Mutating a nanobody against an MGMT family protein

The target is an MGMT family protein from Solirubrobacterales, possibly a single domain of it: MAGSANDARIRAQVLDIVRRLQVGRLTTHQAIGDELDVPARYVAYILSREDDPAVPVHRVVREDGSVGGGRRAAALRGALQVEGVPLDDRGRVTDLATRFERPVLDAESRADPATPPERSPLPER

The starting binder is a nanobody of 118 residues: QVQLQESGGGLVQPGGSLRLSCIASGRTSDIYAVGWFRQVPGKERTFVSGIKWLSGSSYYVNSVKGRFTISRDRAKNTVYLQMNSLKPEDTAVYYCAALSRVTQLLYWGQGTQVTVSS

Predicted complex (target, then binder):
């Protein structure tokens, strides 16, 4: 597991992916984890702790179409339903495959701007 | 941020009709979708129907398709639920909920009682 700087970078990348999801489009914790080479559980942990209501965490579901558990689950399901995402009677998204959006990072969230020499910063202060 | 007020509930015989209204106020420009939910005492709220604010695209759960029609009047900041061919199983408190594009939160009305009984 990487140190706190790497953890902050991964969190920023997860949030960047999620903020870009449009109404009616979904992704999964597993898909984000695959893109960032981290466990799906770590993605779920990051999103479960996100306090900014402008981040559409309801658009990230499990592979079976269920939302994250706990006290937030009913609110997340309601937001999906109101934006037109159908759920079955167990609260799972029924058409996930047609709504699925592959996570991609935008250029701003990737590594530093390209330079011909080594990109690692020199150890200075 | 968004306030909602339902009206139009009441007592009606099976086979009858009611029209619910949901008037929005406050930051109504932030609304991008509105839904109706219903709740029977002792159970969780369940989704009934929704509509996208700008496009007017509407969607329904299977149990109400063909009987209920959702619509909106953007000039009046109002969403309607026309309920026809009502059944005793439709008895519930009906709530409207607006989804904000800014906060990604649902904002709820206070509910209106619908009772279908002979």
């Amino acid at each position: 597991m990487a140190g706190s700087a790497n953890d902050a970078r991964i969190r920023a990348q997860v949030l960047d992916i999620v903020r870009r999801l449009q109404v009616g489009r979904l992704t999964t914790h597993q898909a984000i984890g695959d893109e960032l080479d981290v466990p799906a559980r770590y993605v779920a942990y990051i999103l479960s702790r996100e306090d900014d209501p402008a981040v559409p965490v309801h658009r990230v579901v499990r592979e079976d179409g269920s939302v994250g558990g706990g006290r937030r689950a009913a609110a997340l399901r309601g937001a999906l339903q109101v934006e037109g995402v159908p759920l079955d009677d167990r609260g799972r998204v029924t058409d996930l495959a047609t709504r699925f959006e592959r996570p991609v990072l935008d250029a701003e969230s990737r590594a530093d701007p390209a330079t011909p020499p080594e990109r690692s910063p020199l150890p200075e202060r | 941020q968004v306030q909602l007020q339902e009206s139009g509930g009441g007592l009606v015989q099976p086979g009858g009709s009611l029209r619910l209204s949901c008037i929005a106020s406050g930051r109504t420009s932030d609304i991008y979708a509105v839904g109706w939910f219903r709740q029977v005492p002792g159970k969780e709220r369940t989704f009934v129907s929704g509509i996208k604010w700008l496009s007017g695209s509407s969607y329904y759960v299977n149990s109400v398709k063909g009987r209920f029609t959702i619509s909106r009047d953007r000039a009046k900041n109002t969403v309607y639920l026309q309920m026809n061919s009502l059944k005793p199983e439709d008895t519930a408190v009906y709530y409207c909920a607006a989804l904000s594009r800014v906060t990604q939160l649902l904002y709820w009305g206070q509910g209106t009682q619908v009772t279908v009984s002979s």

The site centers on a helical stretch of the target that presents Gly78, Ala79, Val82 and Glu83. Nearby lie target His58, Arg59 and Val23, and a loop running from Pro53 to Pro56. The nanobody engages it with all three CDRs and part of its framework. Residues are numbered sequentially along each chain, without an antibody numbering scheme. All structures and changes in binding described here are computed, and none has been confirmed by measurement.

The first design carries Ala33→Trp in CDR1, where the alanine packs against target Val82. The calculation strongly disfavors it and finds no reliable binding pose. A methyl group already reaches the valine, so there is probably no room for an indole ring.

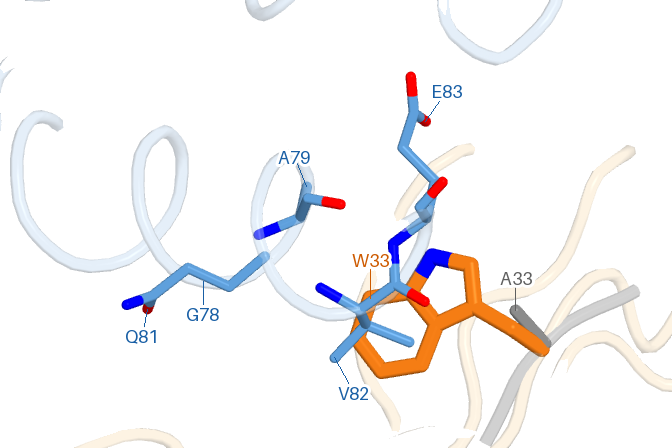
Ala33→Trp overlaid on the earlier pose near target Val82, with the old side chain gray, the new one orange and target residues blue. The close-ups each come from a single predicted structure, whose polar contacts are dashed; the text follows the consensus of the predictions, so the two can differ.

Tyr59→Asn + Val102→Leu alters CDR2 and CDR3. Tyr59 hydrogen-bonds to the backbone of target Val82 and rests against Val82 and Gly84, while Val102 grazes target Ala54. The pair is predicted to be deleterious. Leu102 behaves much like the valine, but Asn59 loses the hydrogen bond and only brushes target Gln81 and Gly84. Its shorter reach is the likelier cause, although the mutations are not tested separately.

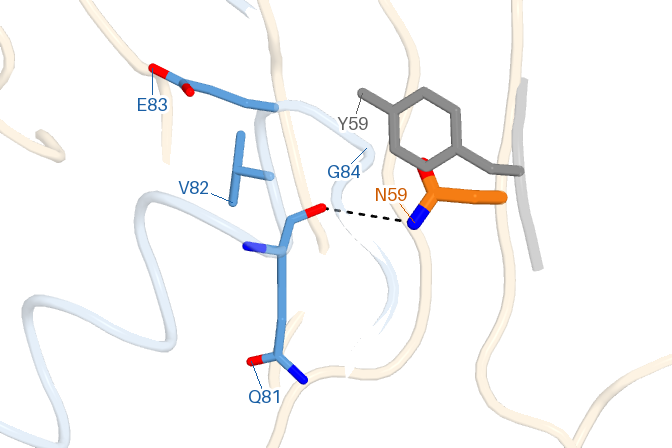
Tyr59→Asn beside target Gln81, Val82 and Gly84.

Leu106→Gln replaces a CDR3 side chain that lies across target Gly78, Ala79 and Val82. The design is strongly disfavored, and no dependable pose emerges. This nonpolar patch probably offers a buried amide little to compensate for lost water.

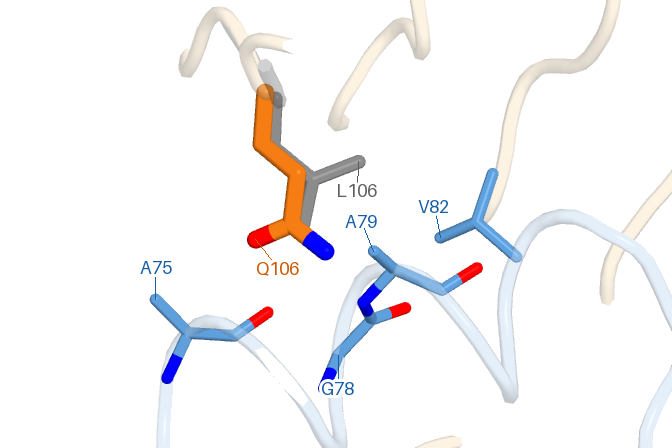
Leu106→Gln overlaid on the earlier pose near target Gly78, Ala79 and Val82.

Leu106→Arg puts a long, charged side chain on the same patch. It too is predicted to be highly deleterious, leaving the complex without a convincing model. Both the added length and the cost of burying a charge may contribute.

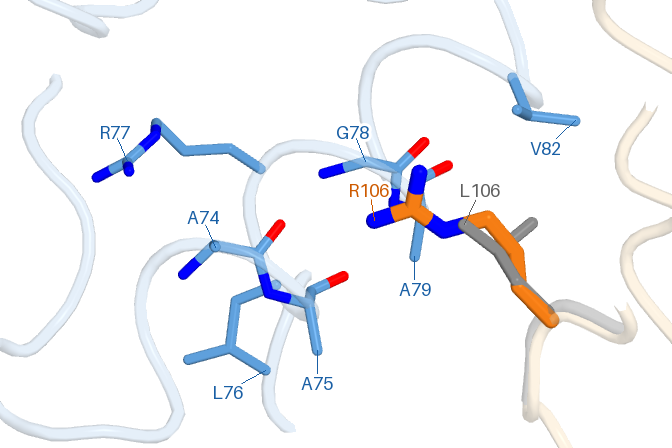
Leu106→Arg overlaid on the earlier pose beside target Ala74 through Ala79 and Val82.

In Tyr32→Asn + Ala33→Phe, the tyrosine being replaced touches target Val23 and Glu83, and the alanine touches Val82. The calculation strongly disfavors the combination and cannot place it with confidence. Crowding at position 33 would agree with the tryptophan result, but the share due to Asn32 is unknown.

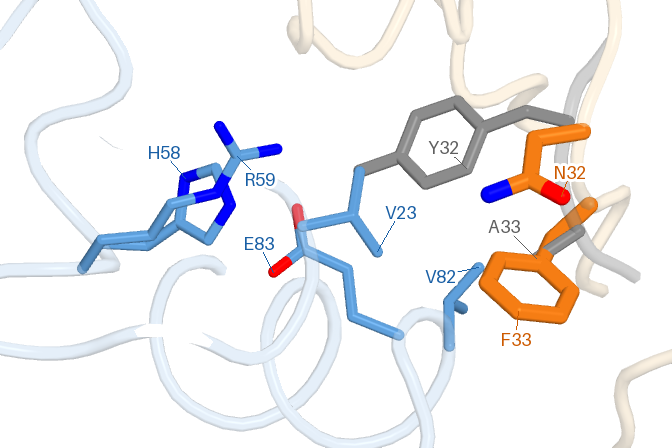
Tyr32→Asn + Ala33→Phe near target Val23, Val82 and Glu83.

Gly35→Gln adds a side chain to a CDR1 position that just meets target Val82. The predicted effect is severely deleterious, with no trustworthy pose. Glycine may serve here by leaving space for the target's valine.

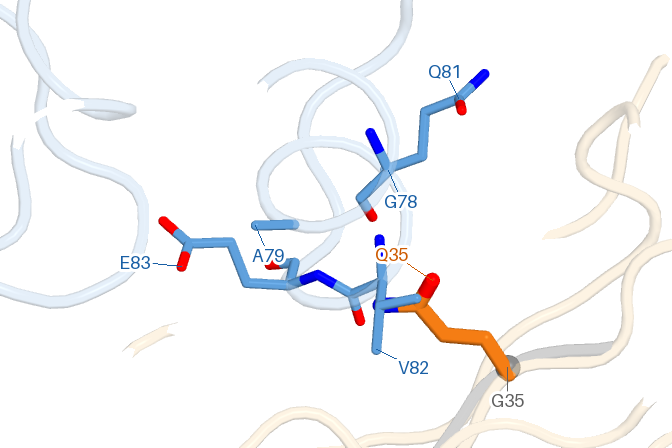
Gly35→Gln overlaid on the earlier pose near target Gln81, Val82 and Glu83.

Val102→Ile + Gln104→His changes CDR3. Val102 grazes target Ala54, while Gln104 packs against target Ala54, Pro56 and His58 and hydrogen-bonds to Arg59. This design is favored by the calculation and becomes the best design so far, so subsequent designs inherit both mutations. His104 keeps the packing and trades the bond to Arg59 for one to the Ala54 backbone. Ile102 lightly touches target Pro53 and Ala54, and framework Phe47 gains contact with target Val82. A rigid ring with polar nitrogens plausibly suits this loop, but neither mutation can be credited alone.

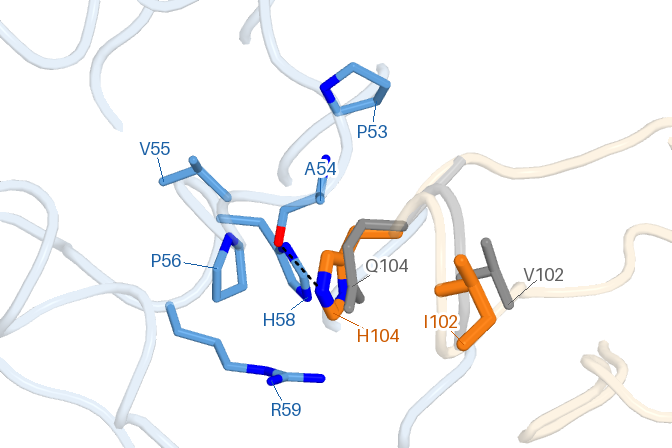
Val102→Ile + Gln104→His beside target Pro53, Ala54, Pro56, His58 and Arg59.

Leu99→Arg affects a CDR3 residue that now packs against target Ala79, Val82 and Glu83. It is strongly disfavored, and the pose becomes uncertain. Although arginine could in principle pair with Glu83, it would sit near target Arg59 and probably fits the nonpolar neighbors poorly.

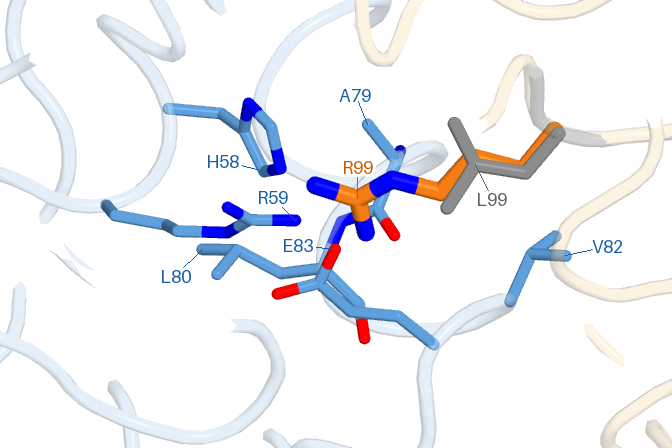
Leu99→Arg overlaid on the earlier pose among target Arg59, Ala79, Val82 and Glu83.

Leu106→Val shortens the side chain covering target Gly78, Ala79 and Val82 while keeping it hydrophobic. The mutation is predicted to be highly deleterious and yields no reliable pose. Together with the glutamine and arginine results, this suggests that the patch needs leucine's reach and shape as well as its nonpolar character.

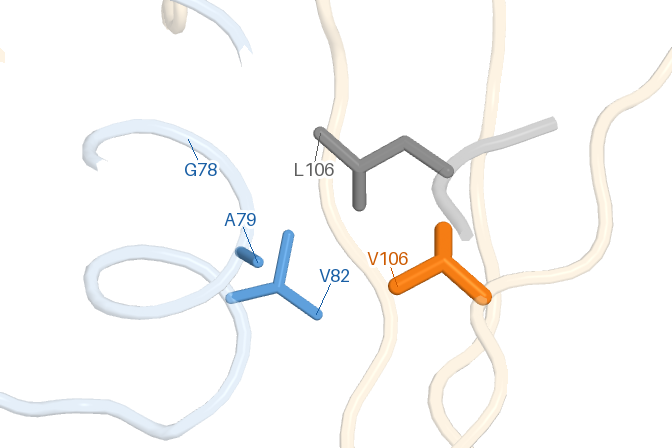
Leu106→Val facing target Gly78, Ala79 and Val82.

The next design is Tyr59→Met + Leu105→Ile. Tyr59 bonds to the backbone of target Val82 and now packs along Val82, Glu83 and Gly84, while Leu105 in CDR3 rests on target Pro53. The calculation disfavors the pair by a wide margin. Met59, lacking the ring and hydroxyl, retains only Gly84, and Ile105 makes no persistent contact with the target. Either loss could matter.

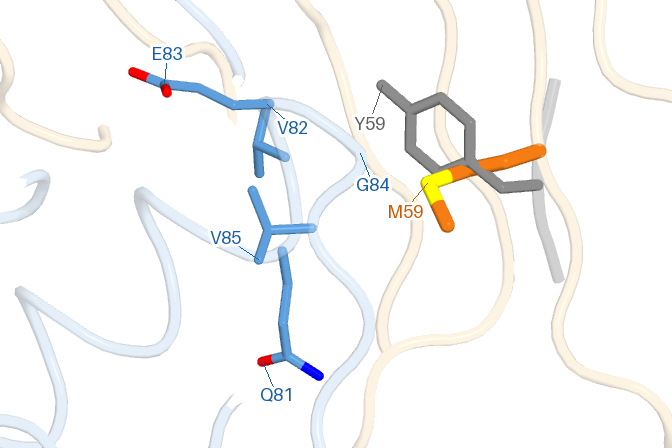
Tyr59→Met beside target Val82, Glu83 and Gly84.

Leu99→Tyr + Thr103→Val replaces the leucine on target Ala79, Val82 and Glu83 and a CDR3 threonine on target Pro53. A strongly deleterious effect is predicted. Val103 keeps the proline contact, and Tyr99 hydrogen-bonds to target His58, Arg59 and Glu83. However, position 99 no longer packs on Ala79, binder Tyr59 loses Glu83, and His104 loses its bond to Ala54. The larger ring may displace its neighbors, showing why new hydrogen bonds need not improve a design.

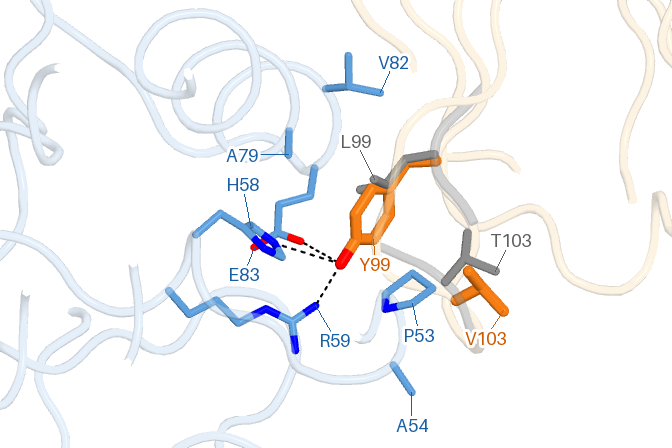
Leu99→Tyr + Thr103→Val near target Pro53, His58, Arg59, Val82 and Glu83.

Leu105→Gln makes the side chain resting on target Pro53 polar. The change is predicted to be neutral and is not retained. Gln105 still packs against the proline, which suggests that this position tolerates an amide if the side chain reaches far enough.

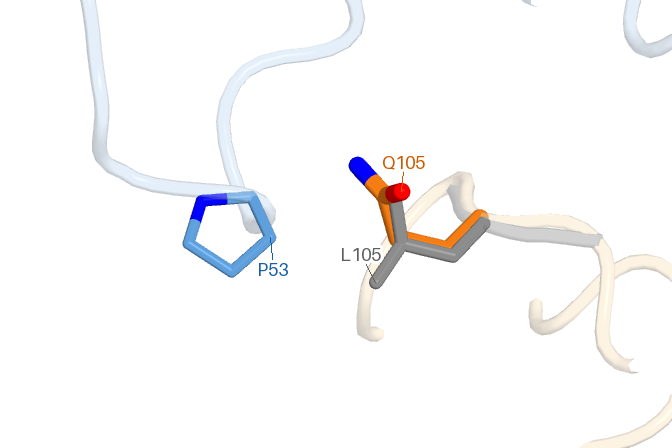
Leu105→Gln next to target Pro53.

Tyr32→Trp + Lys52→Arg enlarges the ring touching target Val23 and Glu83 and replaces a CDR2 lysine that skims Glu83. The combination is disfavored by the calculation. Trp32 keeps only Val23. Arg52 hydrogen-bonds to the Glu83 backbone but comes close to target Arg99. Charge repulsion or the bulkier ring could be responsible.

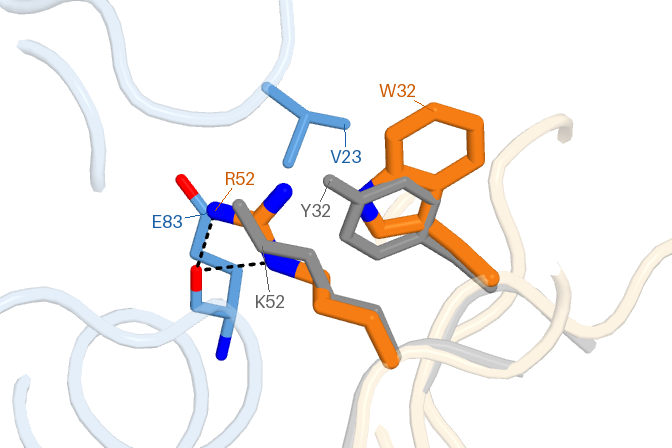
Tyr32→Trp + Lys52→Arg near target Val23 and Glu83.

With Gly35→Val + Leu99→Asn, the mutations fall on the glycine bordering target Val82 and the leucine contacting target Ala79, Val82 and Glu83. The design is predicted to be severely deleterious, and its pose cannot be established. Crowding at 35 and lost nonpolar packing at 99 are both plausible.

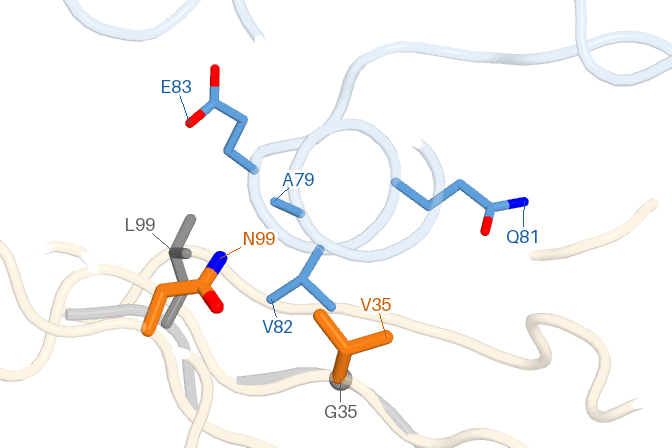
Gly35→Val + Leu99→Asn overlaid on the earlier pose near target Ala79, Val82 and Glu83.

Leu105→Ala trims the side chain on target Pro53 to a methyl group. The calculation disfavors it. Ala105 has no lasting target contact, and binder Tyr59 also loses target Glu83. Since glutamine is tolerated and isoleucine also misses the proline, reach appears to matter more here than hydrophobicity.

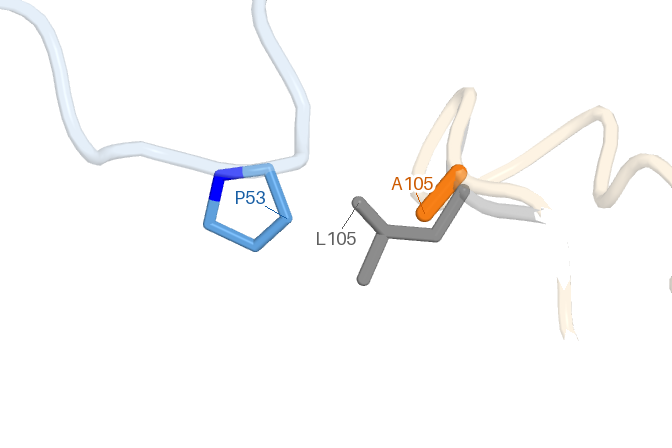
Leu105→Ala next to target Pro53.

Tyr32→Leu substitutes an aliphatic side chain for the ring touching target Val23 and Glu83. It is predicted to be beneficial and is retained. Leu32 packs against Val23 alone. A compact nonpolar group may suit that valine better, but the contacts do not fully explain the gain, since Trp32 touches the same residue in a disfavored design.

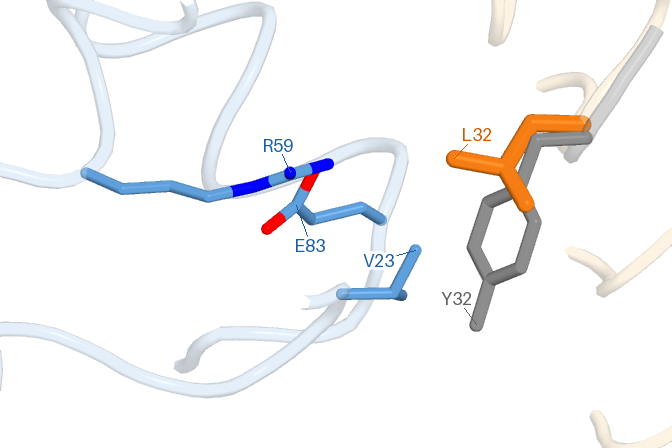
Tyr32→Leu near target Val23, Arg59 and Glu83.

The best design overall thus carries Tyr32→Leu + Val102→Ile + Gln104→His: QVQLQESGGGLVQPGGSLRLSCIASGRTSDILAVGWFRQVPGKERTFVSGIKWLSGSSYYVNSVKGRFTISRDRAKNTVYLQMNSLKPEDTAVYYCAALSRITHLLYWGQGTQVTVSS

The calculation favors it greatly over the starting nanobody and models its interface with confidence. In this model, Lys52 packs against target Glu83, and His104 hydrogen-bonds to the backbones of both target Pro53 and Ala54.

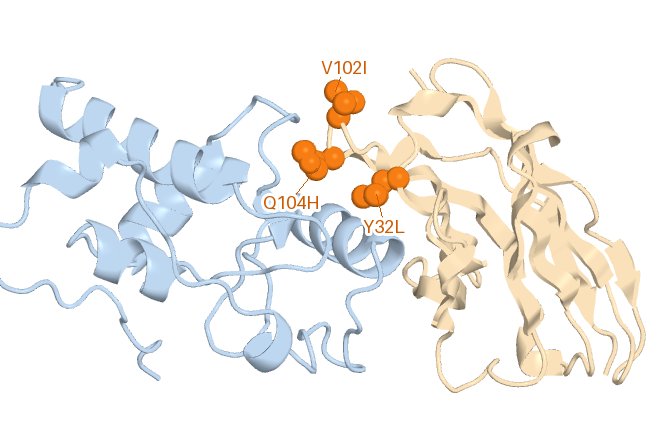
The final complex, with the target pale blue, the binder pale orange and the side chains that differ from the start as orange spheres.

The predictions favor a close, largely nonpolar fit around target Val82. Binder Leu99 and Leu106 cover the helix, while Ala33 and Gly35 stay small and Tyr59 supplies a ring and a hydrogen bond to the target backbone. Framework Phe37 and Phe47 add packing, and Glu44 forms a salt bridge with target Arg77, though these three are never varied. Around this core, the predictions favor leucine at 32 against target Val23, histidine at 104 (tested only with Ile102) against the Pro53 loop, and a side chain at 105 that reaches Pro53. They argue against added bulk at 33 or 35, polar or charged replacements at 99 or 106, shortening at 105 or 106, and, less certainly, removing the tyrosine at 59 or bringing positive charge near target Arg99.